# Shaping an antibody against XtrA

The target is the phage-like element PBSX protein XtrA from Bacillus subtilis: MIHPKKLLHIDSVTLKSQLEDGKIRVIIVDGIKQEAWITEAPEHGKTLVETRKGDLARVEFEIGYKLN

The starting antibody Fv is: VH: EVQLLESGGGLVQPGGSLRLSCAASGFTFSSYSMSWVRQAPGKGLEWVSSISGSGGNTYYADSVKGRFTISRDNSKNTLYLQMNSLRAEDTAVYYCARSTDKIEFSLGGFDVWGQGTTVTVSS VL: QAVLTQPASLSASPGASASLTCTLRSGINVGDVAIYWYQQKPGSPPQYLLRYLSDSLKQQGSGVPSRFSGSKDASANAGILLISGLQSEDEADYYCMISLVFSQVFGGGTKLTVL

A model of the two together, with the target as the first chain:
């Protein structure tokens, strides 16, 4: 599922375990709130990170399919 | 051989300042995050501060935030800790430690430690 | 509540095994974090022993004997350092540690006595 999930840590071994999942992951590190988030990129599309007044606001996805 | 050698410890009065140094050798210093970890007499280990390999990211324990400043000079293979507004509870052996991780904002564990330098804050 | 809790002391006999626990507070699932372990002998700096996230993602420190191993007890929400075949030189303080996003936290340490 493509719900952003809060990370408690981003050490190298944890990141390695995410890469070995066979999925493309996007990690957002918020130095203002001292938080990190991980989400799975869609198979086809774009992952969008929206900020407002310098704060992290939301993560959006643009997903498209070719029509035969 | 990888080596870390701390210096700059000493006796200082409350409210005073000290600057600790850690000379690194035997590895590509700029590739590693570096940390300061302290140990008060008879007490456990306490993480103090970390700095990324580039120096672009710094991290501080709440107990020292605003008083201590970590920095590094990659051209001299040296890590620093500027300690201001020192208090009696800052009395400890201060260790320089190398991170297990090379990723810019990953901290990881500590695979190499120096011998420590002693800071005593006392009237 | 402390982030990591270790028993203050533990005793075991030469040749036996010692199981040192590192319990995470509620809100941090032990399955989600790598546990780092360090040994410290009197008058010496700490030495890195190992890290354990899972059986497939673990690392022994350089020169650390294989009789030191890591594991986890999910029901207790704890990391475990197992020392088998205890020797007198294993008498030391042992610390666990985890790395959070912008900070690192040590447990209070366990003094292991080999009698």
């Amino acid at each position: 599922m493509i719900h952003p999930k809060k990370l408690l840590h981003i050490d190298s071994v944890t990141l390695k375990s995410q890469l070995e999942d066979g999925k493309i992951r996007v990690i957002i590190v918020d130095g203002i709130k001292q938080e990190a988030w991980i989400t799975e990129a869609p198979e086809h599309g774009k992952t969008l990170v929206e900020t407002r007044k310098g704060d992290l606001a939301r993560v959006e996805f643009e997903i498209g399919y070719k029509l035969n | 051989e990888v080596q870390l050698l701390e210096s700059g410890g000493g006796l200082v009065q409350p409210g005073g300042s000290l600057r600790l140094s850690c000379a690194a050798s035997g590895f590509t210093f700029s590739s590693y995050s570096m940390s300061w970890v302290r140990q008060a007499p008879g007490k456990g280990l306490e993480w103090v501060s970390s700095i990324s390999g580039s120096g672009g990211n710094t991290y501080y324990a709440d107990s020292v935030k605003g008083r201590f400043t970590i920095s590094r000079d990659n051209s001299k293979n040296t890590l620093y800790l500027q300690m201001n507004s020192l208090r009696a509870e800052d009395t400890a052996v201060y260790y320089c430690a190398r991170s297990t991780d090379k990723i810019e904002f990953s901290l990881g564990g500590f695979d190499v430690w120096g011998q420590g330098t002693t800071v005593t804050v006392s009237s | 509540q402390a982030v990591l809790t270790q028993p203050a002391s533990l005793s075991a006999s030469p040749g036996a095994s010692a199981s040192l626990t590192c319990t995470l507070r509620s809100g941090i699932n032990v399955g989600d974090v790598a546990i780092y372990w360090y040994q410290q002998k009197p008058g010496s700096p700490p030495q890195y022993l190992l890290r354990y996230l899972s059986d497939s993602l673990k690392q022994q420190g350089s020169g650390v004997p294989s009789r030191f191993s890591g594991s986890k007890d999910a029901s207790a929400n704890a990391g475990i350092l197992l020392i088998s075949g205890l020797q007198s030189e294993d008498e030391a303080d042992y610390y666990c540690m985890i790395s959070l996003v912008f900070s690192q936290v040590f447990g209070g340490g366990t003094k292991l006595t080999v009698l």

The site includes a target loop (Leu8 to Asp11), the following helix (Ser12 to Ser17), and strand residues such as Val29 and Gln34. Antibody residues are marked heavy or light and numbered sequentially along each chain. All structures and outcomes come from computational prediction, not measurement.

## Candidate 1

Problem: Heavy S33F, S99T and K102G and light S103G replace residues with no steady target contact. Do they matter?

Solution: The set is predicted to be neutral and is not kept. The modelled complex is too uncertain to interpret.

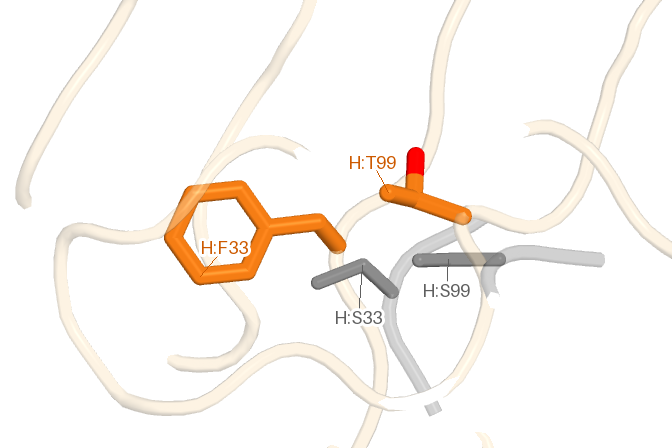
Heavy S33F and S99T, with old side chains gray and new ones orange; target residues, blue in close-ups, are too distant to appear. Here and below, any dashes link polar atoms that lie close in one sampled model; the text follows the consensus of the predictions, so the two can differ.

## Candidate 2

Problem: Heavy Ser106 hydrogen-bonds to the backbone of target Ile10 and Ser12 and touches Asp11, while light Gln104 has no steady partner. What do heavy S106I and light Q104N do?

Solution: They score level with the start, which stays. Isoleucine lacks serine's hydrogen-bonding hydroxyl, but no reliable structure shows how it sits.

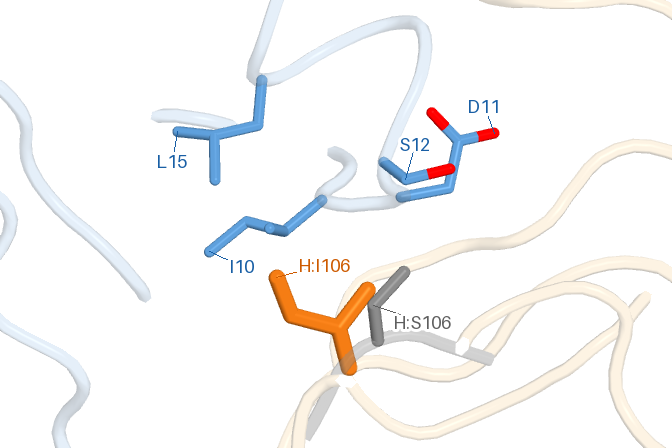
Heavy S106I with target Ile10, Asp11, Ser12 and Leu15.

## Candidate 3

Problem: Heavy Asp101 hydrogen-bonds to target Ser12, and light Gly27 grazes target Leu8. How do heavy D101L and light G27Y fare?

Solution: The pair scores below the start and is dropped. Lost hydrogen bonding or added bulk could be responsible, though the new geometry is uncertain.

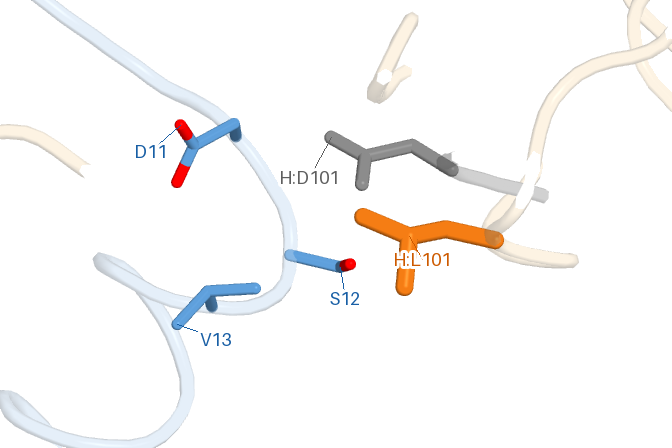
Heavy D101L with target Asp11, Ser12 and Val13.

## Candidate 4

Problem: Light Ile28 has no steady contact, light Asp32 brushes target His9 and Thr14, and light Ser99 skims target Leu8, His9 and Asp11. What follows from light I28F, D32E and S99T?

Solution: This candidate comes out far ahead in the prediction and becomes the best design so far. Light Phe28 rests against target His9, while light Thr99 makes a backbone hydrogen bond to His9 and both touches and hydrogen-bonds to target Asp11. Light Glu32 stays marginal, and heavy Ser106 loses its Asp11 contact. A closer fit around the target loop probably helps, though no single swap can take the credit.

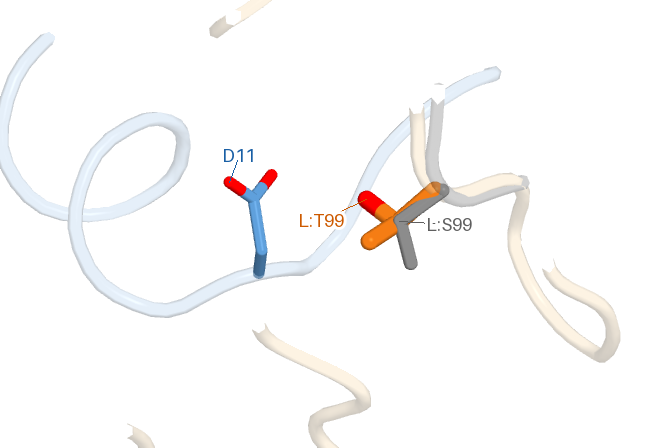
Light S99T with target Asp11.

## Candidate 5

Problem: Heavy Ser106 hydrogen-bonds to the target backbone. Light Val101 pairs its backbone with target Leu8 and touches Leu8, Ile10 and Ala36. What happens with heavy S106A and light V101G?

Solution: The swaps are predicted to be tolerated, but are not kept. Heavy Ala106 trades the hydrogen bonds for contact with target Asp11, and light Gly101 retains only the backbone bond. Neither old side chain appears essential.

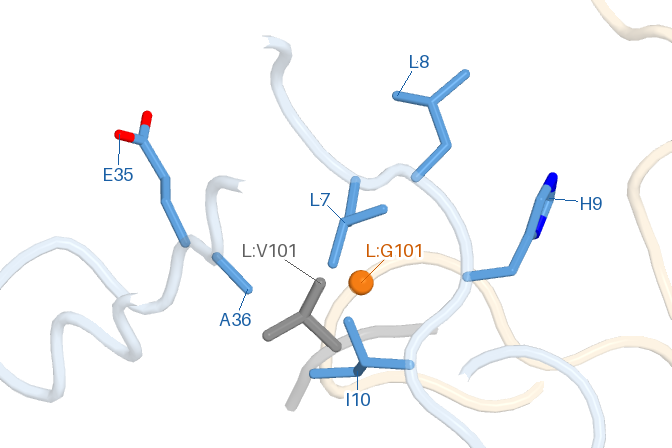
Light V101G with target Leu8, His9, Ile10 and Ala36.

## Candidate 6

Problem: Light Val33 touches target His9, and light Asp55 has no steady partner. What if light V33F and D55E accompany heavy S106A and light V101G?

Solution: The combination scores slightly above candidate 4 and is carried forward. Light Phe33 reaches target Leu8 as well as His9, light Gly101 pairs its backbone with target Leu8 and Ile10, and heavy Ala106 meets target Ser12. Heavy Asp101 gains a salt bridge to target Lys16. Since light Glu55 stays out of contact, the aromatic ring is the likelier reason for the edge over candidate 5.

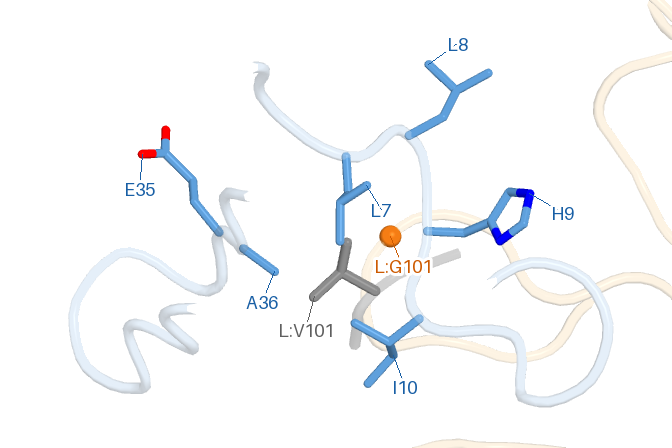
Light V101G beside target Leu7 to Ile10, Glu35 and Ala36.

## Candidate 7

Problem: Heavy Phe105 lies against target Leu15, Ile27 and Val29. Heavy Leu107 touches target Ile10 and pairs its backbone with Ile10 and Ser12. How do heavy F105W and L107H compare?

Solution: They are predicted to be strongly deleterious and are discarded. Heavy Trp105 keeps the old contacts and adds target Ile10. Heavy His107 keeps the backbone bonds, but it and heavy Tyr59 lose their packing against Ile10. Histidine may be too polar here, or tryptophan too large.

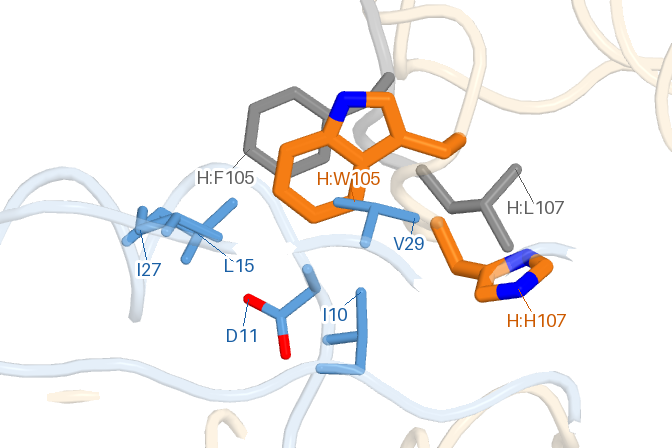
Heavy F105W and L107H with target Ile10, Leu15, Ile27 and Val29.

## Candidate 8

Problem: Heavy Asp101 bonds to target Ser12 and Lys16, heavy Phe105 covers the hydrophobic patch, and heavy Gly108 grazes target Asp11 and Ser12. Light Thr99 lies along target His9 to Asp11. What of heavy D101W, F105V and G108N with light T99Y?

Solution: The candidate falls far behind in the prediction, so candidate 6 stays. With no trustworthy structure, crowding at the loop and poorer coverage of the patch are only guesses.

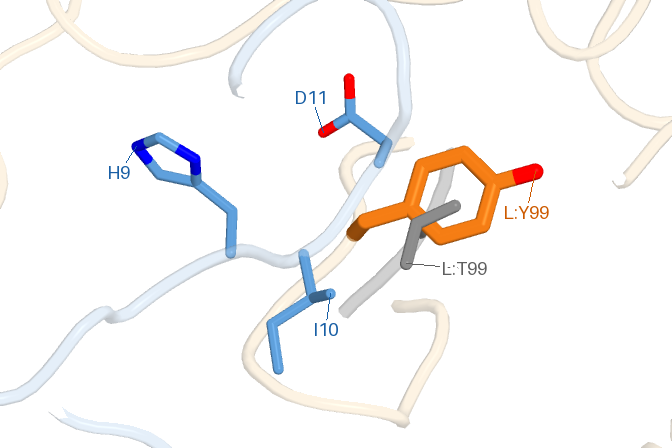
Light T99Y with target His9, Ile10 and Asp11.

## Candidate 9

Problem: Heavy S52G and light S103G remove serines that have no steady target contact. Does anything change?

Solution: The predicted effect is neutral, and neither swap is kept. Neither glycine engages the target, which probably explains the indifference.

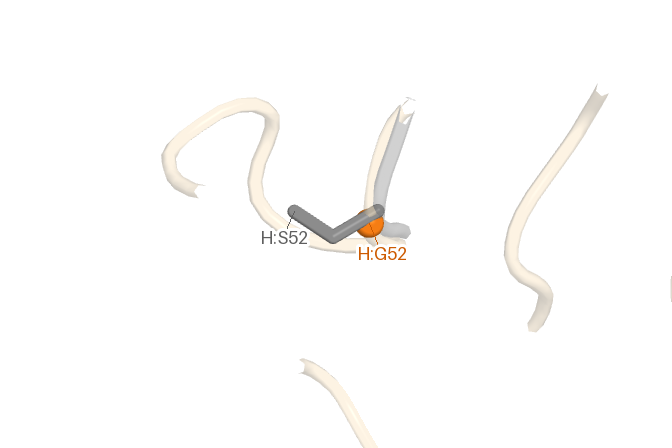
Heavy S52G, with no target residue near enough to draw.

## Candidate 10

Problem: Heavy Asp101 hydrogen-bonds to target Ser12 and forms a salt bridge with Lys16. Light Glu32 now touches target Leu8 and makes a backbone hydrogen bond to His9. What do heavy D101S and light E32Q bring?

Solution: They score slightly above candidate 6, giving a new best design so far. Light Gln32 preserves the old contacts, while heavy Ser101 only brushes target Ser12. The contacts do not explain the gain, but the salt bridge seems dispensable.

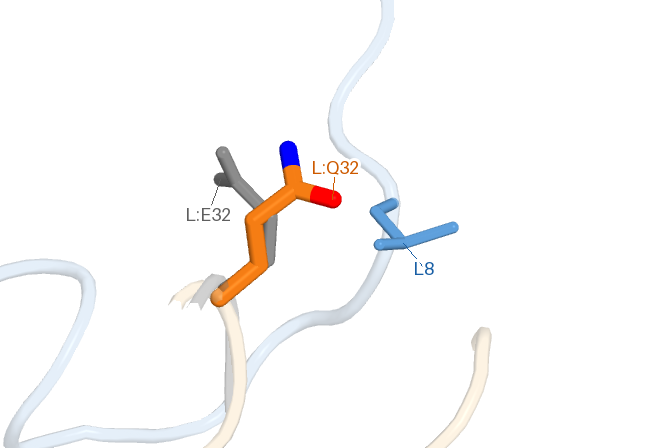
Light E32Q with target Leu8.

## Candidate 11

Problem: Heavy Ile103 touches target Ser12, light Phe33 covers target Leu8 and His9, light Ala34 skims target Asp11 and Thr14, and light Arg51 meets target Val13. How does heavy I103F fare with light F33Y, A34H and R51I?

Solution: The set is predicted to be highly damaging and is dropped. Larger side chains may crowd the interface, but the antibody's placement is too uncertain to tell.

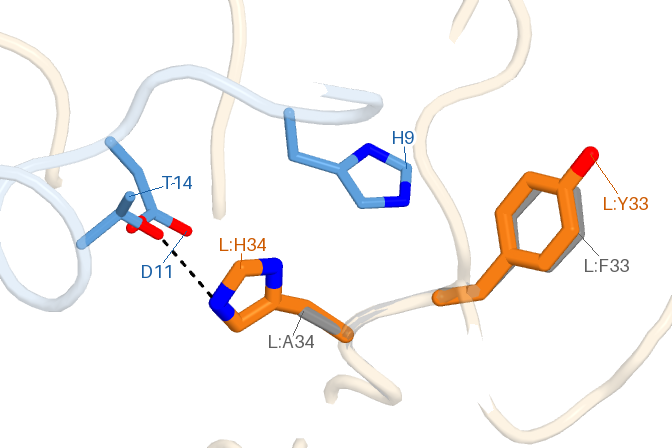
Light A34H and F33Y with target His9, Asp11 and Thr14, the old binder overlaid on the new pose.

## Candidate 12

Problem: Heavy Ile103 and Leu107 rest against target Ser12 and Ile10, respectively. What is the effect of heavy I103Y and L107S?

Solution: The pair scores far below candidate 10 and is set aside. Heavy Tyr103 still touches target Ser12. Heavy Ser107 keeps the backbone bonds but loses the Ile10 packing, and heavy Phe105 loses target Leu15 and Ile27. As in candidate 7, a polar residue at heavy 107 may disrupt the hydrophobic cluster.

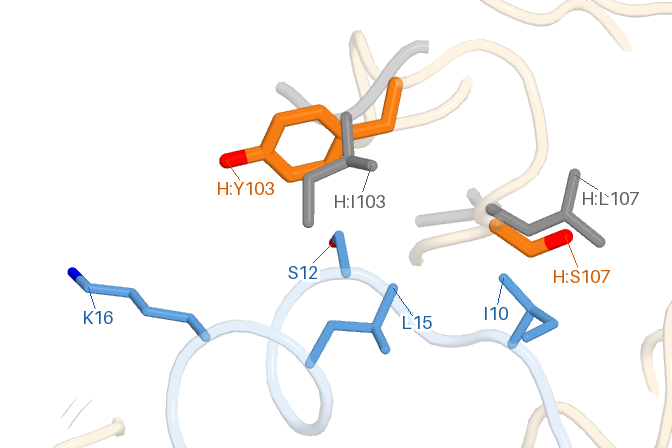
Heavy L107S and I103Y with target Ile10, Ser12, Leu15 and Lys16.

## Candidate 13

Problem: Light Phe28 now touches target Leu8, light Thr99 lines target His9 to Asp11, and light Gly101 pairs with the target backbone. What happens with light F28S, T99G and G101V?

Solution: They come out far behind in the prediction and are rejected. Light Ser28 loses contact, and light Gly99 only grazes target His9. Light Val101 touches target Leu8, Ile10 and Glu35 without backbone bonds. Valine served in candidate 4, so the other swaps, or the combination, are likelier causes.

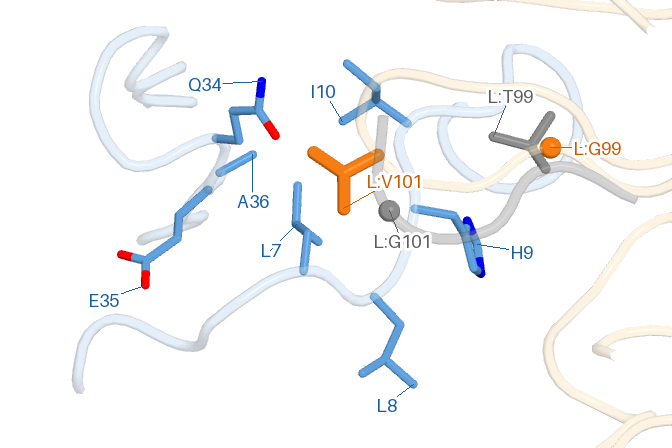
Light G101V and T99G with target Leu7 to Ile10 and Gln34 to Ala36.

## Candidate 14

Problem: Heavy Phe105 covers target Leu15, Ile27 and Val29, while light Gly101 bonds to the backbone of target Leu8 and Ile10. Where do heavy F105L and light G101H lead?

Solution: They are predicted to be strongly deleterious, so candidate 10 stays. Light His101 keeps the backbone pairing, but heavy Leu105 touches only target Ile10. Uncovering the patch is a plausible cause, although histidine's bulk may contribute.

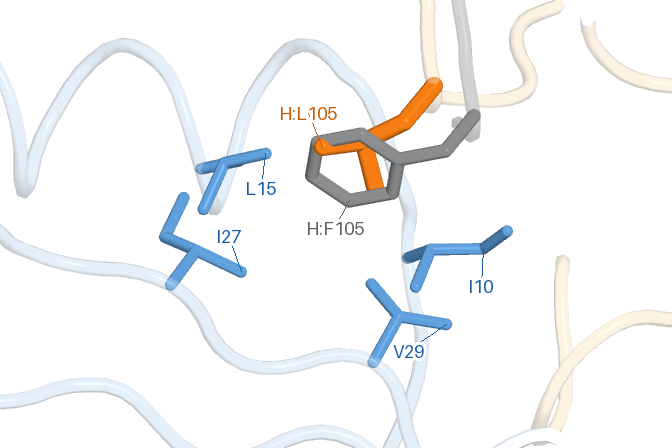
Heavy F105L with target Ile10, Leu15, Ile27 and Val29.

## Candidate 15

Problem: Heavy Phe105 sits on that patch, and light Gln32, Thr99 and Gly101 line the target loop. What about heavy F105M with light Q32Y, T99N and G101F?

Solution: This candidate scores far below the best design so far. Heavy Met105 reaches only target Val29, light Tyr32 loses target Leu8, and light Asn99 contacts only target Asp11. Light Phe101 keeps the backbone bonds and touches target Leu8. Thinner hydrophobic packing probably contributes.

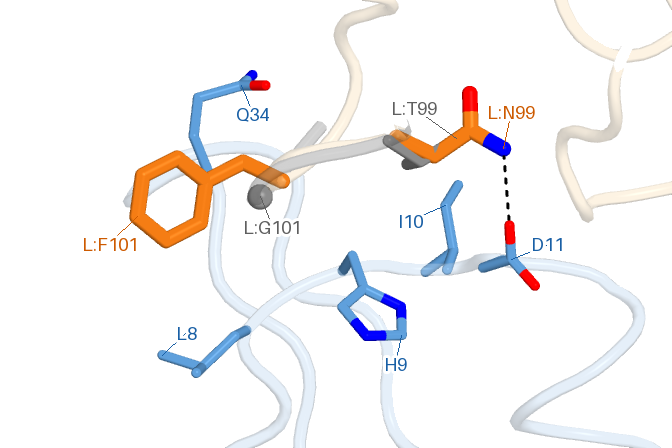
Light G101F and T99N with target Leu8 to Asp11 and Gln34.

## The final design

Candidate 10 is the overall best, scoring far above the start with a moderately confident predicted interface. It carries heavy D101S and S106A and light I28F, D32Q, V33F, D55E, S99T and V101G.

Its sequence is: VH: EVQLLESGGGLVQPGGSLRLSCAASGFTFSSYSMSWVRQAPGKGLEWVSSISGSGGNTYYADSVKGRFTISRDNSKNTLYLQMNSLRAEDTAVYYCARSTSKIEFALGGFDVWGQGTTVTVSS VL: QAVLTQPASLSASPGASASLTCTLRSGFNVGQFAIYWYQQKPGSPPQYLLRYLSESLKQQGSGVPSRFSGSKDASANAGILLISGLQSEDEADYYCMITLGFSQVFGGGTKLTVL

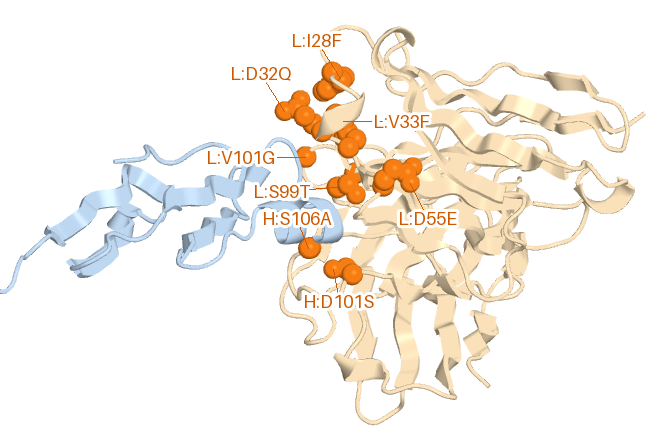
The final complex, with the target pale blue, the binder pale orange and changed side chains as orange spheres.

## What XtrA wants from a binder

The predictions favor a close fit along the target loop from Leu8 to Asp11. That means aromatic rings at light 28 and 33 beside target Leu8, a compact threonine at light 99, and light Tyr36 hydrogen-bonding to target Asp11. Light Gly101 and heavy Leu107 pair with the target backbone.

They also favor hydrophobic cover: heavy Phe105 over target Leu15, Ile27 and Val29, heavy Leu107 against target Ile10, and light Phe102 spanning Ile10 and the strands. Heavy 101 appears to need no charge.

Backbone bonds alone seem insufficient, since several strongly disfavored candidates keep them. Although every swap comes in combination, the predictions argue against replacing heavy Phe105 or light Thr99, making heavy 107 polar, or putting bulkier residues at heavy 101 and 103 or rings at light 101.